Student: The target is a phage gp6-like head-tail connector protein from Lactobacillaceae: MEHDALFEEFKTHIEWEDSMDDSMLDRYLEMARQYVRNATGNETDQLVLMVAAILNDYRVPEKEMATALDSLTPFFIQEVYSNDTVNQSSEA

The starting design is an 86-residue minibinder: SRKLRLVKGALYLIRYAASKIIEGPAAYSTAKKKRLLKFAEFLEAFVQLQLDRGRLSPEDEREFREQLAEIREVMAEIRAEIAADQ

Here is the predicted structure of the unmutated complex.
């Protein structure tokens, strides 16, 4: 299983050590990517790292992250049907 | 609006983390509290930017100002926890 440069940056950002359980890191990073994608239409690396760090630091359960994403549910459903990337929105 | 929903989701996560610091049985390092504060500061700046651009409807402006007040309230709580560590 290959990890990209962002995954390695994530480990550095949270001061990860070999004694730590790394089984959840991929999941926290993916949850953060999904949140940032739904939020901004892009995957801004720094924002992804900030969100992933909070998820990891506080062991945020997937249920709580799903609640945070529920404020974006209409956009999430729409994205699933269209495949279009949501760019910077002028929504107000 | 989409941006308002994003702010509400981010604030939910910040509040969840703050509740773990304040009410939970676990101790959290000062570094973790400072990372949380930096995220909250980012969110505050984002909301302030939206208000400053002047492109919000009156209703969205009121909502963003309410979120800004809540962000600042939780930031004060986090700062108090960091200060207590020193």
């Amino acid at each position: 299983m290959e990890h990209d440069a962002l995954f390695e940056e994530f480990k550095t950002h949270i001061e990860w050590e070999d004694s730590m359980d790394d089984s959840m890191l991929d999941r926290y990073l993916e949850m953060a990517r999904q949140y940032v994608r739904n939020a901004t239409g892009n995957e801004t690396d720094q924002l992804v790292l900030m969100v992933a760090a909070i998820l990891n630091d506080y062991r945020v359960p997937e249920k709580e992250m799903a609640t945070a994403l529920d404020s974006l549910t209409p956009f999430f459903i729409q994205e699933v049907y269209s495949n279009d990337t949501v760019n910077q929105s002028s929504e107000a | 609006s989409r941006k308002l929903r994003l702010v509400k989701g981010a604030l939910y996560l910040i509040r969840y983390a703050a509740s773990k610091i304040i009410e939970g049985p676990a101790a959290y390092s000062t570094a973790k509290k400072k990372r949380l504060l930096k995220f909250a500061e980012f969110l505050e700046a984002f909301v302030q930017l939206q208000l400053d651009r002047g492109r919000l409807s009156p209703e969205d402006e009121r909502e963003f100002r309410e979120q800004l007040a809540e962000i600042r309230e939780v930031m004060a709580e986090i700062r108090a926890e960091i200060a207590a560590d020193q």

Where do they meet?

Tutor: The binder's first two helices lie against a mostly helical site, including the target's Tyr35, Met50, Ile54, Asp57, Tyr58 and Glu64. Every structure and change in binding here is computed, not measured.

Student: Is the binder's Leu6 to Ala mutant expected to keep, gain or lose binding?

Tutor: Likely to gain it. Either residue, in helix 1, touches target Ala39 and makes a backbone hydrogen bond to target Tyr35, so the contacts don't explain the gain. This mutant becomes the parent sequence.

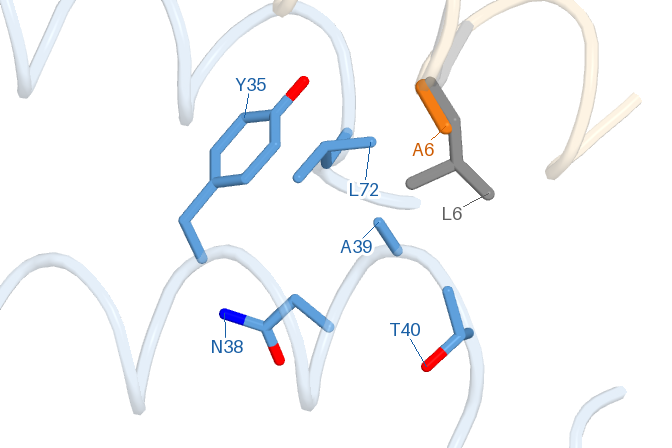
Leu6 to Ala near target Tyr35 and Ala39, with the old side chain gray, the new one orange and target residues blue. Throughout, dashed lines are the polar contacts of just the one model drawn; the text follows the consensus of the predictions, so the two can differ.

Student: Does binding survive Tyr12 to His intact?

Tutor: Yes, as predicted it is about the same. This helix 1 position keeps its hydrogen bond to target Glu64 and adds one to that residue's backbone, but loses contact with target Ala68. Either polar ring seems to serve, and the parent sequence stays.

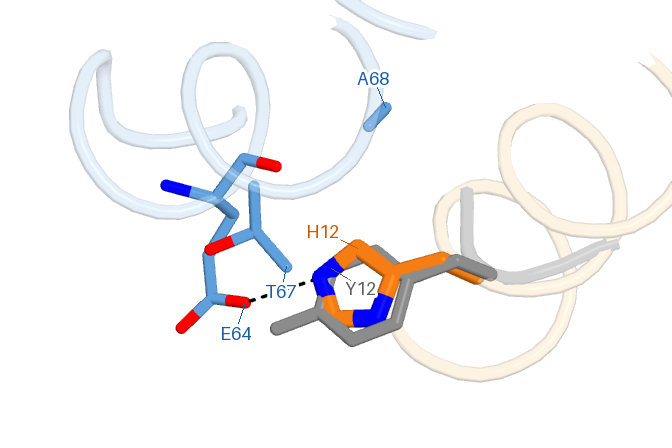
Tyr12 to His beside target Glu64, Thr67 and Ala68.

Student: How would binding shift with Arg2 to Glu, Ala10 to Met, Lys20 to Thr and Lys32 to Val?

Tutor: It would likely weaken sharply, with no reliable complex predicted. In the parent sequence, Ala10 sits against target Tyr35, where methionine may not fit, and Lys32 lies along target Asp57, whose charge valine cannot complement. No single substitution can be blamed.

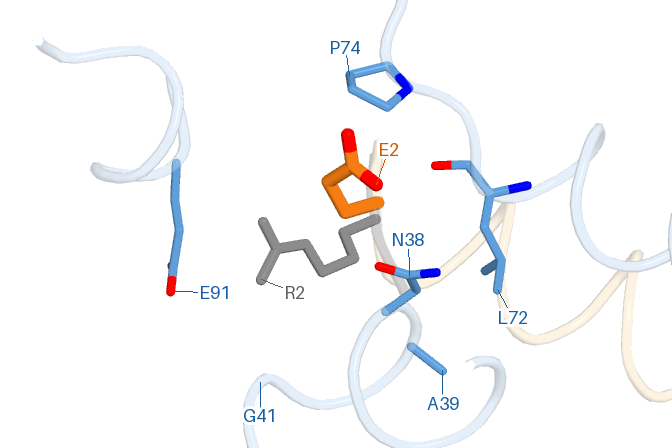
Arg2 to Glu, overlaid on the parent pose near target Asn38 and Ala39.

Student: Do Arg2 to Ser, Tyr28 to Lys, Lys32 to Asn and Leu36 to Arg hurt binding?

Tutor: Yes, badly, in a prediction that finds no dependable pose. The binder's Tyr28, Lys32 and Leu36 all contact target Tyr58, and Leu36 also meets target Ile54. Putting charges against these greasy surfaces is one plausible cause.

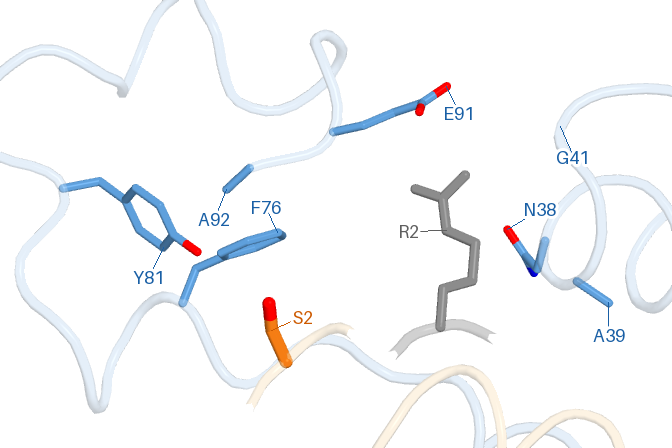
Arg2 to Ser, overlaid on the parent pose near target Asn38 and Gly41.

Student: True or false: combining Tyr12 to Glu, Leu13 to Val, Arg35 to His and Phe39 to Trp strengthens binding.

Tutor: False; predicted binding gets far weaker, and the placement is uncertain. Glutamate at 12 would face the like charge of target Glu64, while histidine probably cannot reproduce Arg35's salt bridge with target Asp57. The two hydrophobic substitutions could also contribute.

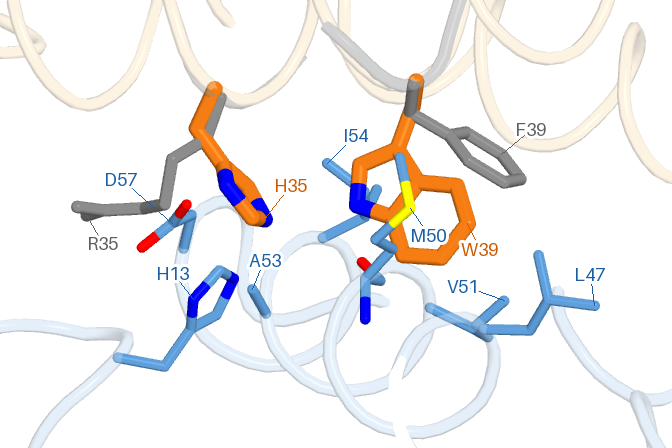
Phe39 to Trp and Arg35 to His, overlaid on the parent pose near target Met50, Val51 and Asp57.

Student: With Tyr12 to Met, Lys38 to Ala, Phe39 to His and Glu81 to Ala, is binding kept, gained or lost?

Tutor: Likely lost, by a wide margin, with no convincing pose. Methionine lacks Tyr12's hydroxyl for target Glu64, and histidine is more polar than Phe39, which rests on target Met50 and Val51. Those are my suspects, since the other two positions make little or no contact.

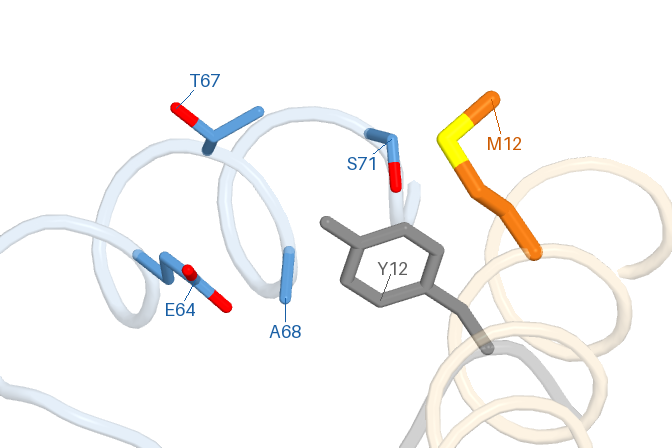
Tyr12 to Met beside target Glu64 and Thr67.

Student: Does binding survive Val74 to Thr?

Tutor: Yes, it is predicted to stay essentially intact. Neither residue, out in helix 3, makes steady contact with the target. The parent sequence stays.

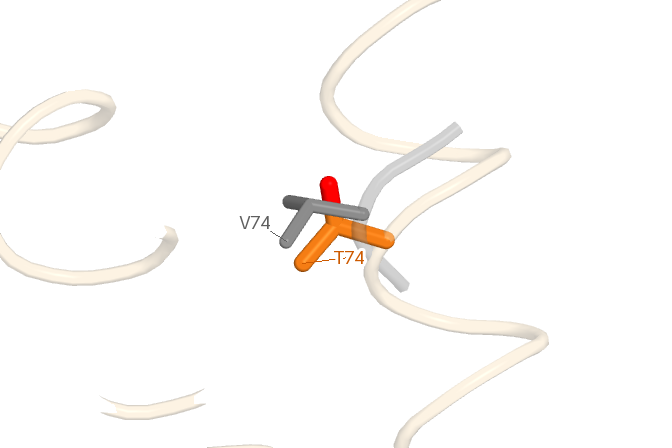
Val74 to Thr, with no target residue close enough to draw.

Student: How would binding shift if the binder took on Ala31 to Leu?

Tutor: It would probably not shift. Both residues, in helix 2, only graze target Glu15, and a larger hydrocarbon offers a carboxylate little. It is not carried forward.

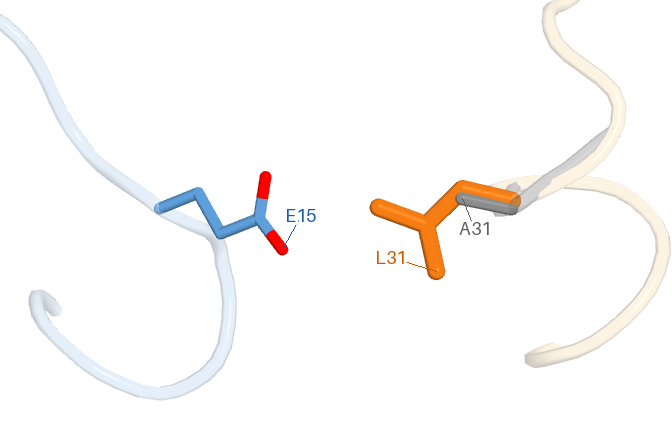
Ala31 to Leu near target Glu15.

Student: Do Gly9 to Ser, Lys20 to Asp, Ile21 to Leu and Phe42 to Leu hurt binding?

Tutor: Yes, the predicted loss is large and the pose unresolved. Gly9 lies near target Tyr35 and Ala68, perhaps with little room for a side chain. Ile21 contacts target Tyr58, and Phe42 covers target Leu47 and Met50. Leucine could fit worse at either, but the effects cannot be separated.

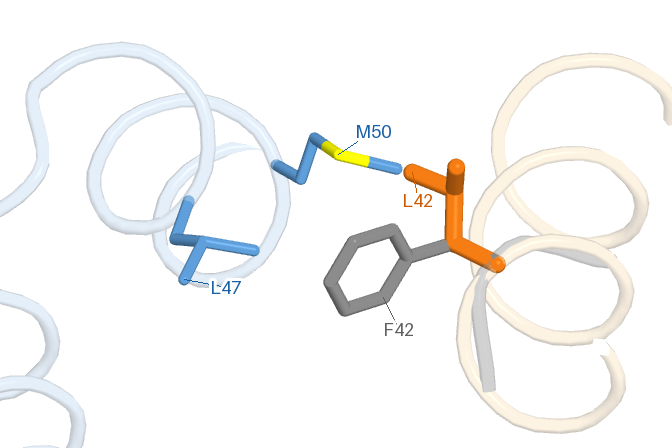
Phe42 to Leu, overlaid on the parent pose near target Leu47 and Met50.

Student: True or false: Tyr28 to Asn strengthens binding.

Tutor: False; predicted binding falls steeply, leaving no trustworthy pose. Tyr28, in the loop before helix 2, rests against target Tyr58. Small, polar asparagine presumably cannot replace that ring, and here one substitution is enough.

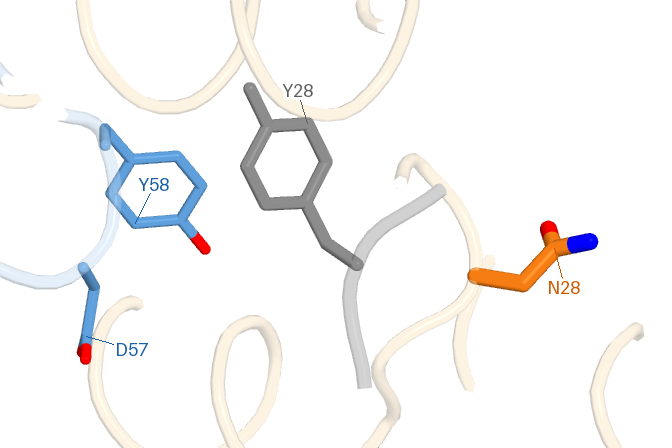
Tyr28 to Asn, overlaid on the parent pose near target Asp57 and Tyr58.

Student: Should the mutant with Leu13 to Gln, Lys20 to Arg, Ala31 to Leu and Lys32 to Arg keep, gain or lose binding?

Tutor: It is likely to lose heavily, with no settled pose. Ala31 to Leu is neutral alone, and both arginines preserve charge. I suspect polar glutamine at 13, where leucine meets target Met65 and Ala68, though this mutant doesn't isolate it.

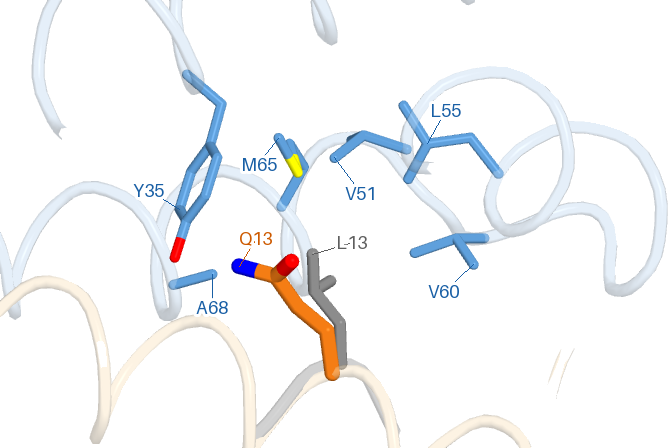
Leu13 to Gln, overlaid on the parent pose near target Met65 and Ala68.

Student: Does binding survive Lys20 to Leu, Lys32 to Asp, Arg35 to His and Phe39 to His?

Tutor: No, it is predicted to weaken greatly, and no clear complex emerges. Two positive charges beside target Asp57 give way to an acid and a mostly neutral ring, while position 39 turns polar against target Met50 and Val51. Any of these could matter.

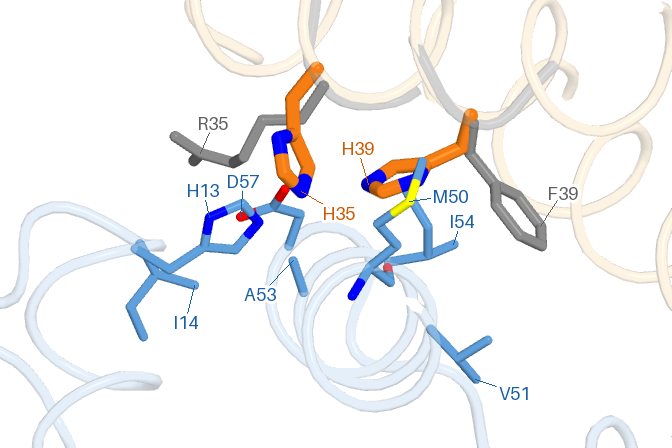
Phe39 to His and Arg35 to His, overlaid on the parent pose near target Met50, Val51 and Asp57.

Student: How would binding shift with Ile21 to Tyr?

Tutor: It would likely weaken drastically, with no credible placement. Ile21, in helix 1, sits against target Tyr58. A long, rigid ring may crowd that spot, or disturb the binder's own packing.

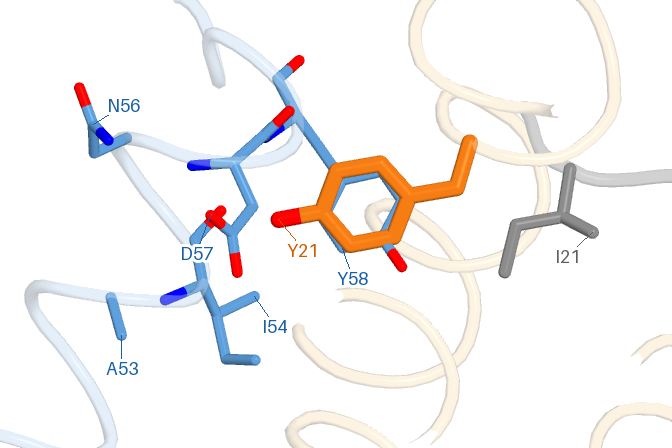
Ile21 to Tyr, overlaid on the parent pose near target Asp57 and Tyr58.

Student: Does Leu13 to Ala hurt binding?

Tutor: Yes, severely, according to a prediction with no firm pose. Leu13 reaches from helix 1 to target Met65 and Ala68, and alanine probably leaves a hollow. A need for hydrophobic bulk also fits the valine and glutamine mutants.

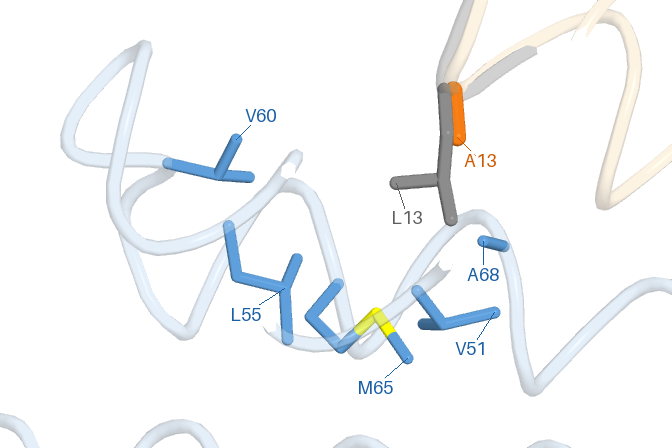
Leu13 to Ala, overlaid on the parent pose near target Leu55, Met65 and Ala68.

Student: True or false: combining Ala10 to Gly, Tyr12 to His, Ala31 to Arg and Arg55 to Glu strengthens binding.

Tutor: True, predicted binding improves. Where alanine hardly reaches, Arg31 forms a salt bridge with target Glu15 and a hydrogen bond to the backbone of target His13. His12 keeps the bond to target Glu64, Gly10 only brushes target Tyr35, and binder position 55 still makes no steady contact. Elsewhere, Leu13 gains target Leu55, Phe39 gains target Tyr35, and Phe42 loses target Met50.

The salt bridge is a tempting explanation, but it is not isolated. All four substitutions enter the parent sequence.

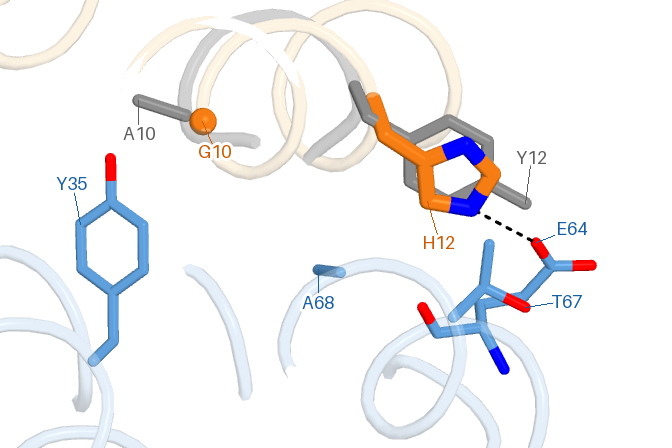
Tyr12 to His and Ala10 to Gly near target Tyr35, Glu64 and Thr67.

Student: Is Lys38 to Gln expected to keep, gain or lose binding?

Tutor: Likely to keep it. Both side chains, in helix 2, just skim target Met50, so the charge seems dispensable. The parent sequence stays.

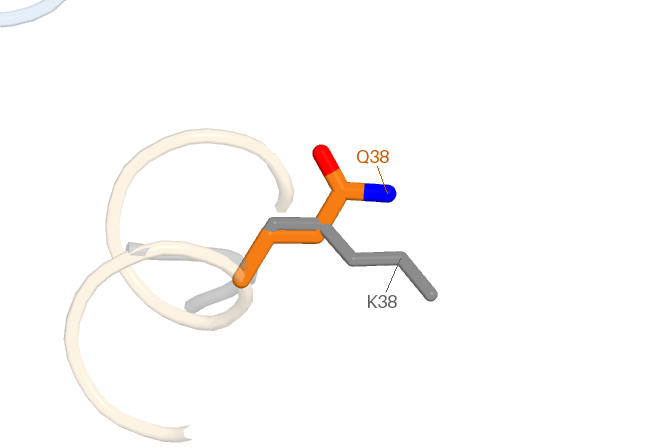
Lys38 to Gln, with no target residue drawn.

Student: Does binding survive Arg2 to His?

Tutor: Yes, with little predicted change. At the start of helix 1, a glancing contact with target Asn38 gives way to packing against target Phe75. The exchange seems even, and Arg2 is retained.

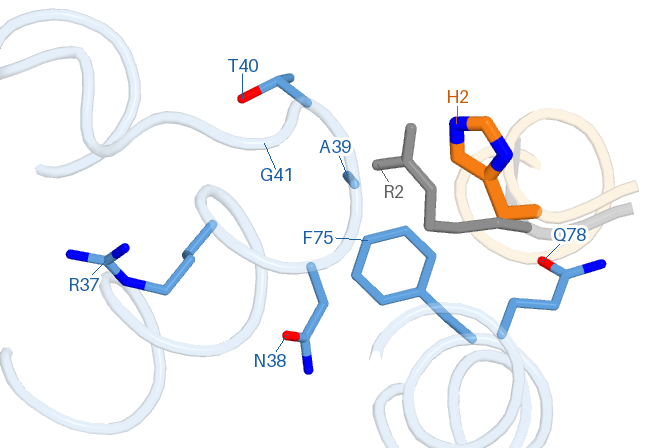
Arg2 to His near target Asn38 and Phe75.

Student: How would binding shift with Phe42 to Trp?

Tutor: It would probably strengthen. This helix 2 position keeps target Leu47 and now reaches target Thr40, while the binder's Leu13 picks up target Met31. The larger ring plausibly covers more surface. Trp42 joins the parent sequence.

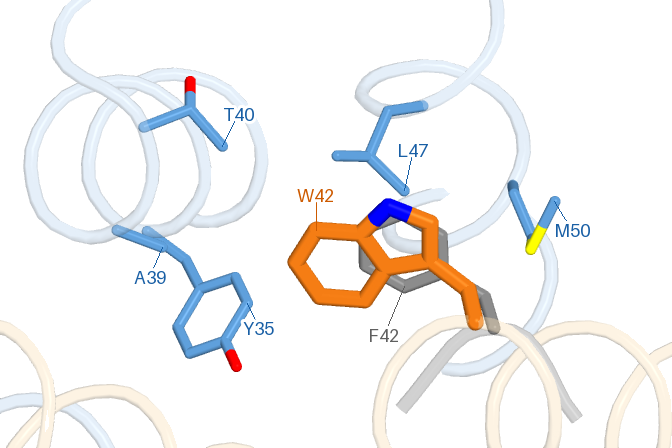
Phe42 to Trp beside target Thr40, Leu47 and Met50.

Student: Do Arg2 to Lys, Lys3 to Arg, Lys33 to Met and Phe39 to Ile hurt binding?

Tutor: Yes, the predicted drop is large, and the pose is in doubt. The first three positions touch the target lightly, whereas Phe39 spans target Tyr35, Met50, Val51 and Ile54. Isoleucine may not fill that space, though position 39 never changes alone.

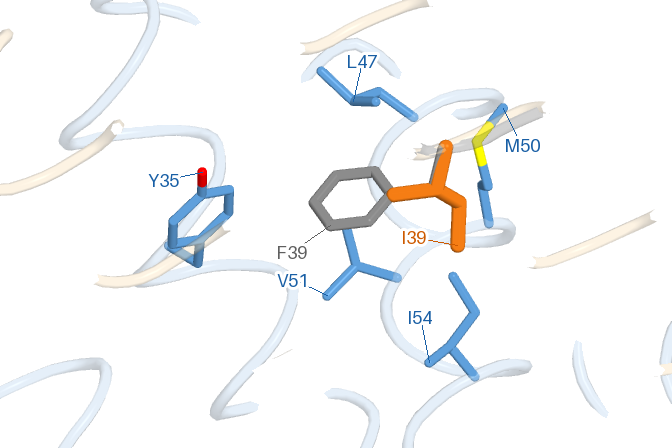
Phe39 to Ile, overlaid on the parent pose near target Tyr35, Met50, Val51 and Ile54.

Student: Which design comes out best?

Tutor: The one carrying Leu6 to Ala, Ala10 to Gly, Tyr12 to His, Ala31 to Arg, Phe42 to Trp and Arg55 to Glu. It is predicted to bind far better than the start, with a confidently modelled interface: SRKLRAVKGGLHLIRYAASKIIEGPAAYSTRKKKRLLKFAEWLEAFVQLQLDRGELSPEDEREFREQLAEIREVMAEIRAEIAADQ

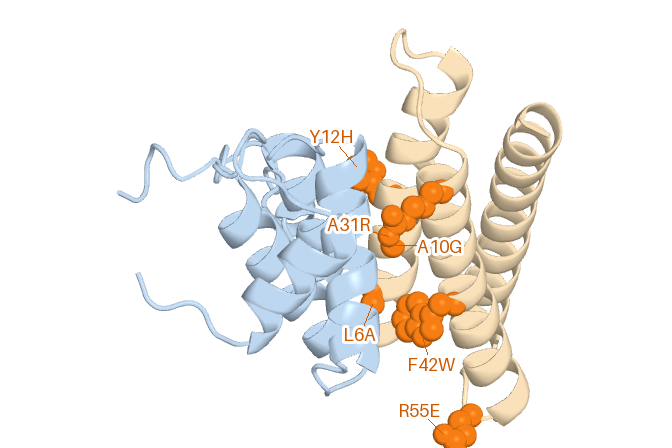
The final complex, with the target pale blue, the binder pale orange and side chains that differ from the start as orange spheres.

Student: What does this target want from a binder?

Tutor: The predictions favor a well-fitted hydrophobic center: Leu13 against target Met31, Leu55 and Ala68, and Ile21 and Tyr28 against target Tyr58. Each suffers from a single substitution. They also favor alanine over leucine at 6 and tryptophan over phenylalanine at 42. Leu36 and Phe39 look worth keeping, though that evidence comes from combined substitutions.

Around that center, the favored design answers the target's acids: His12 meets Glu64 (tyrosine also serves), Arg31 meets Glu15, and Lys32 and Arg35 meet Asp57. The predictions argue against shrinking 13 or 28, putting a bulky ring at 21 and, less certainly, placing acids opposite the target's own.